Designing a nanobody against a bacterial chalcone isomerase domain

Let's begin with a phenylalanine. It sits on a loop of our target, a bacterial chalcone isomerase domain-containing protein, and side chains from across the starting nanobody gather around it. Nearby lie a tryptophan and helices that mix hydrophobic and charged residues. Everything I say about structures and binding comes from computation, with nothing measured.

Here is the target: MKILLKDCICASFLFSIVSSFAAEFEDPLQDLRLVGEAQLRVFFWRIYDSSIYTTSGSYEGVEPGLALKIEYRRAIDGDEFISRTGEEWEKLGLLSDESSEWLAKLEEFLPSVIRGDVIILKVGDNLESIFHYNFERIGEIKTPQFTRDFLSIWLSEKSSYPKLQQQLIGR

And here is the starting nanobody: QVQLVESGGGLVQPGGSLRLSCAASRSISPLEAVGWYRQAPGKERESVASHLSGDPPVYADSVKGRFTISRDNAKNTVYLQMNSLKPEDTAVYYCTTPSIFTGTYSWGQGTQVTVSS

Structure prediction before any mutation:
């Protein structure tokens, strides 16, 4: 494709379209090591499969290079994600004046998902949250406290479902 | 923080019927699973009925054919119709809509159902 497009009269247009696909399709898990994984079931329904990756293969807290991968087993609306994120923060005692700004920003780019869809949060070098949908980068939130608060939903030791949290951190 | 309030419990004779209601403090999406649990004295809390829109309800074997879970999304309410009640159905009944992130259960105070002569 890249070589073929360089030889085409319409190369800039076709190159832009194909380059967008190629440039935005990346593996955010490349060179990361699996730490742990868990299935979420609610009653008899599988909701998603989840996994944590880090550069070392161990969980040492929220750090650059940590990735949370969620592969969905059922449809979930994007607005349900947003409103339920706020509820999880409230349960954890994490709500702040900034929380509503973060929910609005998530609403800008988080899609509704269907069975087989994958959402990945990768922690960047400055503790930003970088989101991928089916291995395509869709947005980010740069504030380190968002990254800590959002990942706390799964990884906090205060989790009311400690089996899921322990499985994700490799225990 | 979703709040769940169960009501409709009471004292009933064997063979009788009750309809439990569970009012939620916010809308319950059709994509959220709902369920009823019960806890009898000295026993662990156990699943009674559960439902996710688009799938058939699931019931415990001990209540199948006698209990029916339903919901009215416009009223943010989940129901449990209990027919042909038996003394073994005596328990505190709880509804729940577990987290779509962690599967953790939010519980209300429950409603007492007592089946005795």
């Amino acid at each position: 494709m890249k070589i073929l497009l360089k030889d085409c009269i319409c190369a800039s247009f076709l190159f832009s379209i194909v380059s967008s696909f190629a440039a935005e399709f990346e593996d955010p898990l490349q060179d990361l090591r699996l730490v742990g994984e868990a299935q979420l079931r609610v009653f008899f329904w599988r909701i998603y499969d989840s996994s944590i990756y880090t550069t070392s293969g161990s969980y040492e807290g929220v750090e650059p290079g940590l990735a949370l991968k969620i592969e969905y087993r059922r449809a979930i609306d994007g607005d349900e994600f947003i409103s339920r994120t706020g509820e999880e923060w409230e349960k954890l005692g994490l709500l702040s004046d900034e929380s509503s700004e973060w929910l609005a920003k998530l609403e800008e780019f988080l899609p509704s998902v269907i069975r087989g869809d994958v959402i990945i949060l990768k922690v960047g070098d400055n503790l930003e949250s970088i989101f991928h949908y089916n291995f395509e980068r869709i947005g980010e939130i740069k504030t380190p406290q968002f990254t800590r608060d959002f990942l706390s939903i799964w990884l906090s030791e205060k989790s009311s479902y400690p089996k899921l949290q322990q499985q994700l951190i490799g225990r | 923080q979703v709040q769940l309030v169960e009501s409709g419990g009471g004292l009933v004779q064997p063979g009788g019927s009750l309809r439990l209601s569970c009012a939620a403090s916010r809308s319950i999406s059709p994509l959220e699973a709902v369920g009823w649990y019960r806890q009898a004295p000295g026993k662990e809390r156990e699943s009674v009925a559960s439902h996710l829109s688009g799938d058939p309800p699931v019931y415990a074997d001990s209540v199948k054919g006698r209990f029916t879970i339903s919901r009215d999304n416009a009223k943010n309410t989940v129901y449990l119709q209990m027919n042909s009640l038996k003394p073994e159905d005596t328990a505190v009944y709880y509804c729940t809509t577990p987290s779509i992130f962690t599967g953790t259960y939010s519980w209300g105070q429950g409603t007492q159902v007592t089946v005795s002569s």

Numbering runs sequentially along each chain, without an antibody scheme. Every change is in the binder, and each mutant is built on and compared with the reference, the best design so far.

We start in CDR3 with S99E, at a serine that hydrogen-bonds to the target's Glu88. The prediction suggests far poorer binding. The glutamate forms salt bridges with target Arg84 and Lys91, but it also sits close to Glu88. Trading a hydrogen bond for repulsion probably costs more than the bridges return.

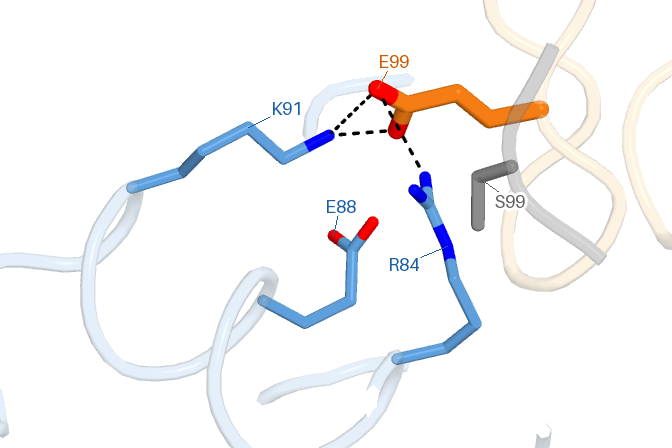
S99E with target Arg84, Glu88 and Lys91, showing the old side chain in gray, the new in orange and the target's residues in blue. Dashes in these pictures mark polar contacts in a single prediction; a bond that most other predictions lack is treated as absent in the text.

Next is S29Q+L31N+P98Y+S99G. In CDR1, Ser29 hydrogen-bonds to target Glu80 and Leu31 meets target Arg74 and Ile76. In CDR3, Pro98 rests on target Val42 and Phe43, beside the serine we just met. The short version: likely worse binding. Asn31 takes over the bond to Glu80 and Tyr98 keeps the proline's partners, but Gln29 and Gly99 find no lasting contact, and the nanobody shifts. No single change can be blamed.

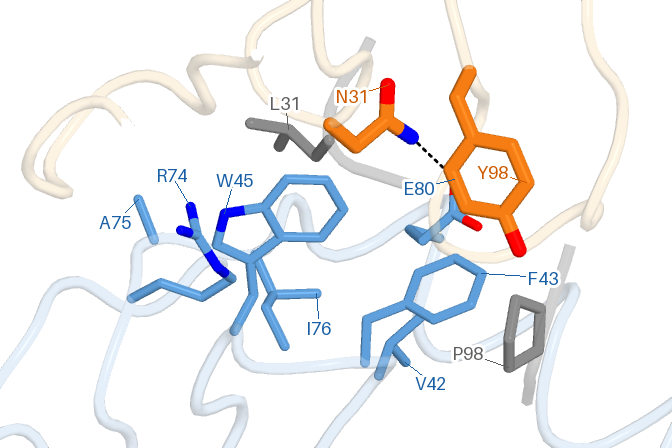
L31N and P98Y with target Val42, Phe43, Arg74, Ile76 and Glu80.

Now take R26K+S29G+L31Y+I100Y. Besides Ser29 and Leu31, this replaces Arg26, which pairs with target Glu87, and Ile100, which lies against target Ile76 and Arg84. Next to the reference, this mutant is predicted to bind worse. Yet Lys26 pairs with target Glu87 and Glu90, Tyr31 hydrogen-bonds to target Asp77, and Tyr100 to the backbone of target Glu80. Gly29 gives up a hydrogen bond, but the contacts offer no clear explanation.

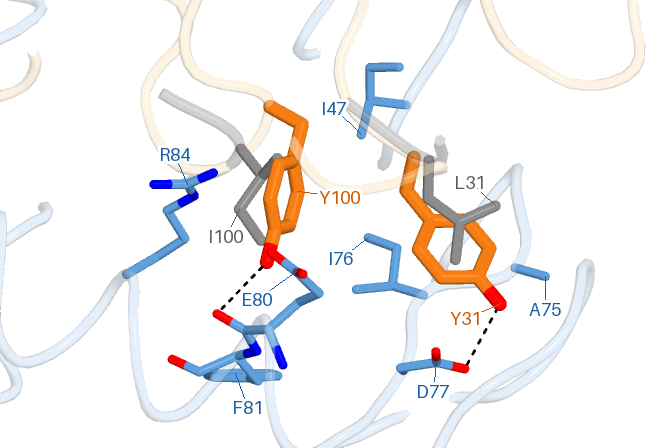
I100Y and L31Y with target Ile47, Ile76, Asp77, Glu80 and Arg84.

What about P98K, at the proline touching target Val42 and Phe43? Modelling suggests poorer binding. The lysine keeps both partners, while binder Gln1 and Arg26 lose contacts elsewhere. Perhaps proline's rigid ring holds CDR3 in a useful shape.

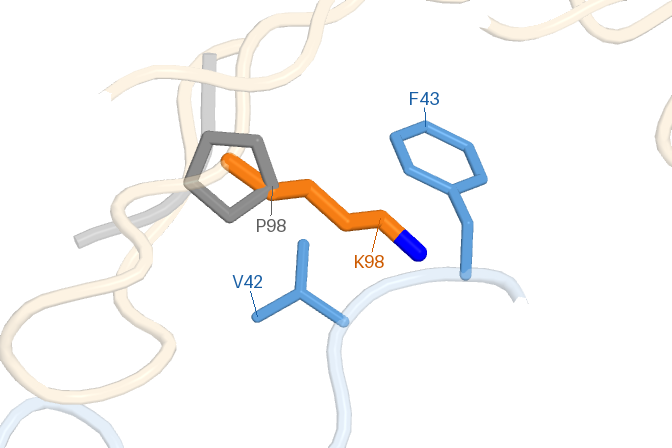
P98K with target Val42 and Phe43.

I100V trims a carbon from the side chain lying against target Ile76 and Arg84. In short, we expect worse binding. Valine still reaches Ile76 but falls short of Arg84, so reach seems to matter here.

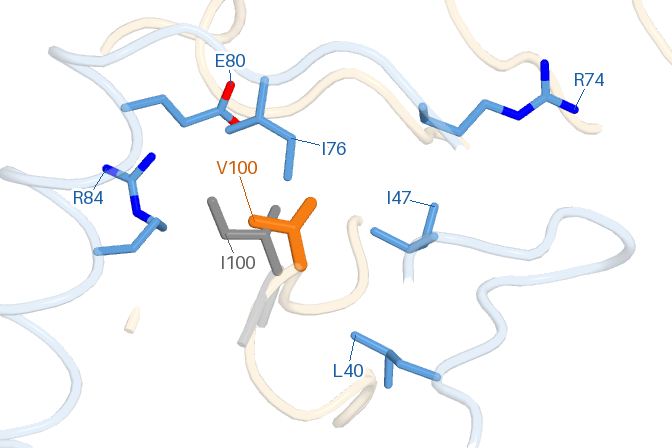
I100V with target Ile76, Glu80 and Arg84.

S99G, on its own this time, removes the hydroxyl that bonds to target Glu88. Against the reference, its computed binding is worse. Glycine only grazes target Leu40 and Ile47, and the nanobody shifts again. Glutamate and glycine both forfeit the serine's hydrogen bond, which suggests that this bond helps seat the loop.

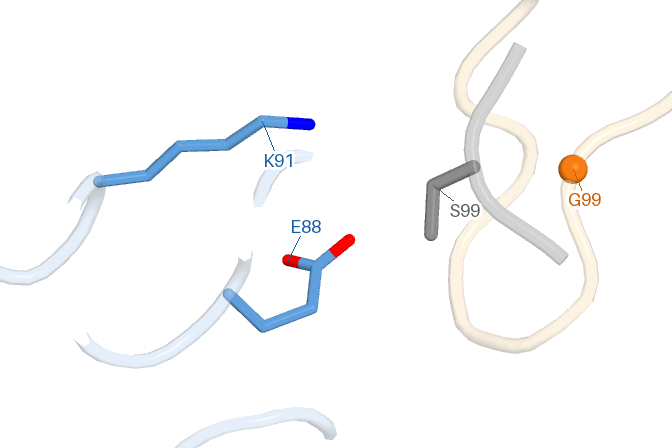
S99G with target Glu88 and Lys91.

Consider D55N+F101M+T102F+Y105L. Asp55, in CDR2, hydrogen-bonds to target Trp45. Phe101 fills a pocket lined by target residues including Phe81, Ile153 and Trp154. Thr102 touches that same Ile153, and Tyr105 leans on target Phe43. The calculation points to far poorer binding. Met101 keeps a backbone bond to target Tyr48 but moves toward target Ile76, while Phe102 takes over much of the pocket. Asn55 and Leu105 largely disengage, and binder Ser99 loses its bond. Refilling the pocket apparently cannot offset those losses.

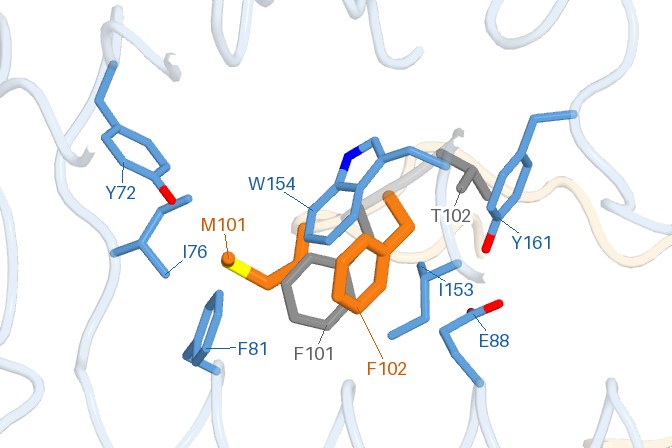
F101M and T102F with target Tyr72, Ile76, Phe81, Ile153 and Trp154.

In L52W+V58L+T102N+T104I, the original Leu52 and Val58 both touch target Trp45, Thr102 touches target Ile153, and Thr104 hydrogen-bonds to target Ser160. The prediction in brief: much worse binding. Trp52 spreads onto more of the target, and Leu58 keeps the valine's partners. Asn102 leaves Ile153 for target Glu88 and Tyr161, and Ile104 has no hydroxyl to offer Ser160. Those CDR3 losses may matter, though this mutant cannot separate them.

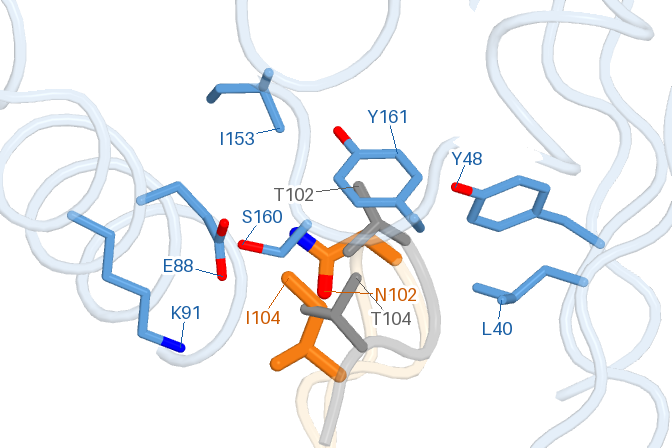
T102N and T104I with target Glu88, Ile153, Ser160 and Tyr161.

G103R replaces a CDR3 glycine that just brushes target Leu40 and Val42. Compared with the reference, it is predicted to bind far worse. No reliable placement emerges, so there are no new contacts to read. The loop may lack room for arginine, or need a backbone bend that glycine allows.

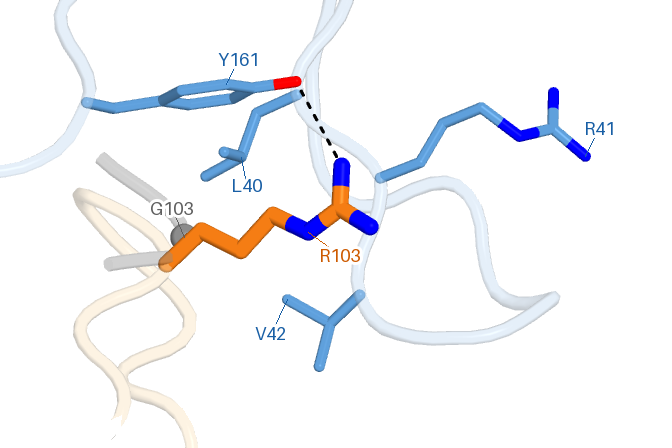
G103R with target Leu40, Arg41, Val42 and Tyr161.

On to L31R+E32Y+S50I+T104N. Leu31 touches target Ile76, Glu32 pairs with target Arg84, Ser50 sits against target Phe43 and Trp45, and Thr104 bonds to target Ser160. Modelling suggests essentially unchanged binding, and the reference stays. Arg31 pairs with target Asp79, Tyr32 bonds to the backbone of target Ala75, Ile50 adds target Phe44, and Asn104 preserves the Ser160 bond. With the Glu32 salt bridge and some binder Arg26 contacts gone, gains and losses may cancel.

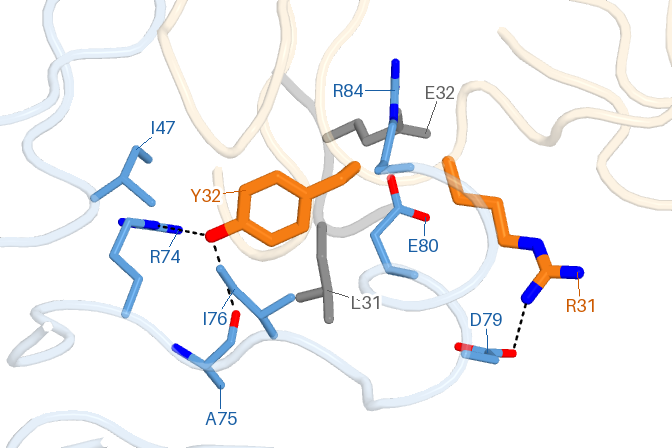
E32Y and L31R with target Ala75, Ile76, Asp79, Glu80 and Arg84.

Then we have S27W+P98L+T102D+S106Q. Ser27 and Ser106 skim target Arg84 and Lys91 respectively, Pro98 rests on target Val42 and Phe43, and Thr102 meets target Ile153. The short version: binding is expected to be far worse. The nanobody cannot be placed with confidence. Losing the proline, or putting an acid near target Glu88, could contribute, but that is conjecture.

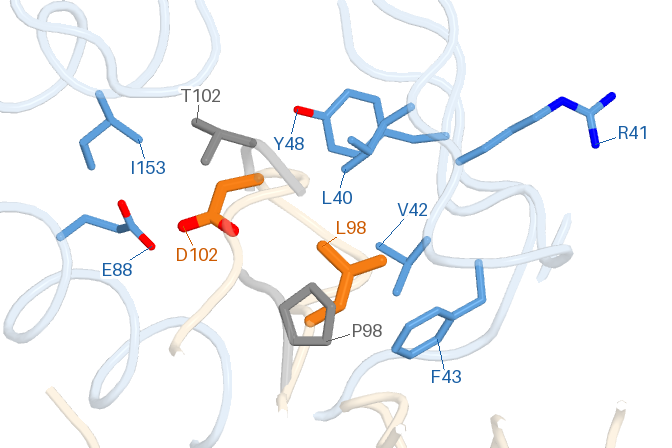
T102D and P98L laid onto the reference's pose, with target Val42, Phe43, Glu88 and Ile153.

In R26T+G35K+F101K+S106D, we replace the arginine paired with target Glu87, a glycine at the edge of target Phe43, the pocket phenylalanine, and the serine near target Lys91. Next to the reference, modelled binding is far worse. Again there is no dependable pose. A lysine would plausibly be costly in that largely hydrophobic pocket, although any of the changes could share the blame.

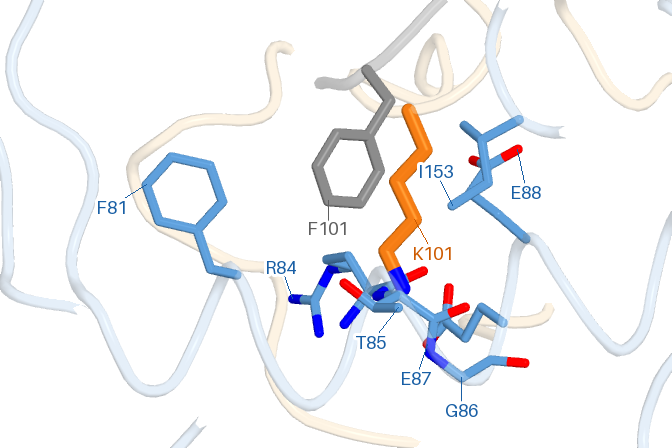
F101K laid onto the reference's pose, with target Phe81, Arg84, Glu88 and Ile153.

S50Y puts a ring on the CDR2 residue that sits against target Phe43 and Trp45. The prediction suggests far poorer binding. Tyrosine adds target Phe44, but binder Val58, Thr96 and Ile100 lose their hold on target Trp45, Phe43 and Ile76 respectively. The ring probably wedges the surfaces apart, whereas the smaller isoleucine was tolerated alongside other changes.

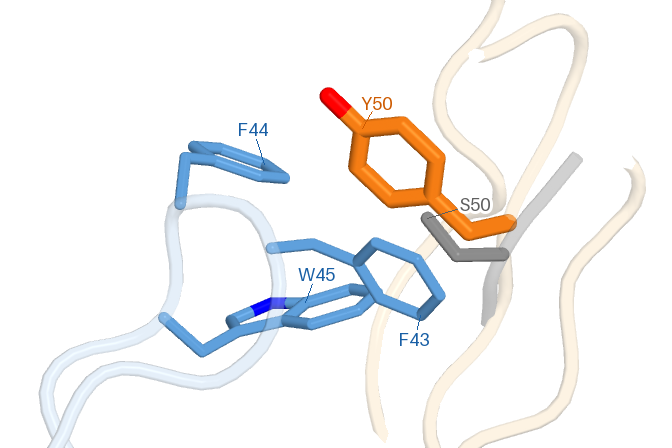
S50Y with target Phe43, Phe44 and Trp45.

Now consider E32D+L52I+F101I+T104E. Glu32 pairs with target Arg84, Leu52 touches target Trp45 and Arg74, Phe101 occupies the pocket, and Thr104 bonds to target Ser160. In short, predicted binding is better, and this mutant becomes the reference. Asp32 loses the salt bridge, and Ile52 keeps both partners. Ile101 stays in the pocket, with its backbone bond to target Tyr48 intact. Glu104 retains the Ser160 bond and pairs with target Lys91, despite lying near target Glu88. That new pairing may help, but the credit belongs to the set.

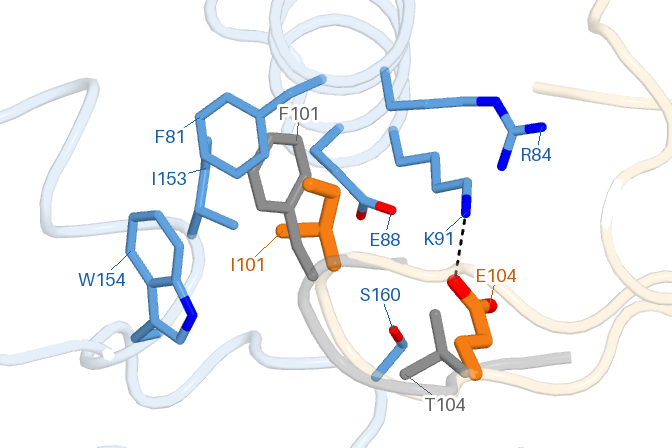
F101I and T104E with target Phe81, Glu88, Lys91, Trp154 and Ser160.

With those changes carried forward, I100F replaces the isoleucine lying against target Ile76 and Arg84. Next to the new reference, it is predicted to bind better, and it is kept. Phenylalanine holds both partners and adds target Glu80, while binder Ala33 regains a contact with target Trp45. The broad ring probably covers a surface that valine could not span. Tyrosine here belonged to a poorer mutant, but its effect was mixed with changes in CDR1.

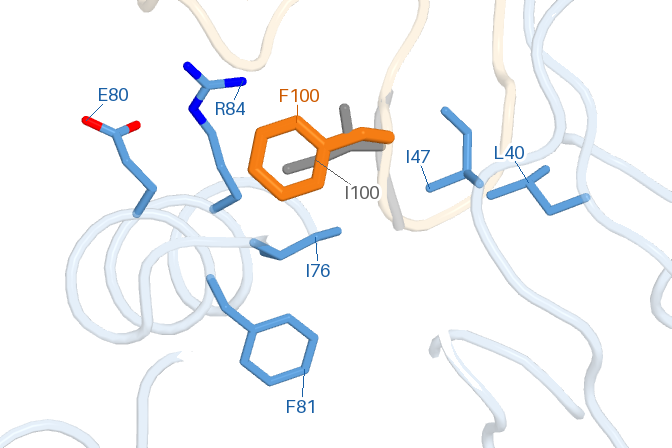
I100F with target Ile76, Glu80, Phe81 and Arg84.

So the best design is E32D+L52I+I100F+F101I+T104E, predicted to bind far better than the start. Its interface is modelled with confidence, and in this complex binder Asp32 does pair with target Arg84.

Here is its sequence: QVQLVESGGGLVQPGGSLRLSCAASRSISPLDAVGWYRQAPGKERESVASHISGDPPVYADSVKGRFTISRDNAKNTVYLQMNSLKPEDTAVYYCTTPSFITGEYSWGQGTQVTVSS

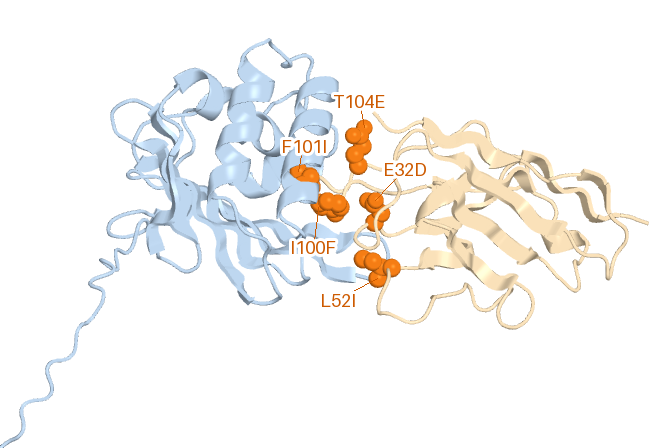
The whole final complex, with the target in pale blue, the binder in pale orange and the side chains that differ from the start as orange spheres.

What does this target want from a binder? The predictions favor a closely fitted CDR3. That means proline at 98 against target Val42 and Phe43, serine at 99 bonding to target Glu88, and phenylalanine at 100 across target Ile76, Glu80 and Arg84. They favor a hydrophobic residue such as isoleucine at 101, against target Phe81 and Trp154, with Thr102 and Gly103 retained. Position 104 appears to suit a polar side chain that bonds to target Ser160, and glutamate also reaches target Lys91.

Around the target's Phe43 and Trp45, the favored binder keeps a snug cradle that includes Ala33, Tyr37, Ser50, Asp55, Val58 and Tyr105, with an aliphatic residue at 52. The predictions argue against an acid or glycine at 99, a shorter side chain at 100, tyrosine at 50, lysine at 98 and arginine at 103, and, less certainly, a charge at 101. Added contacts seem most useful when they leave the existing fit intact.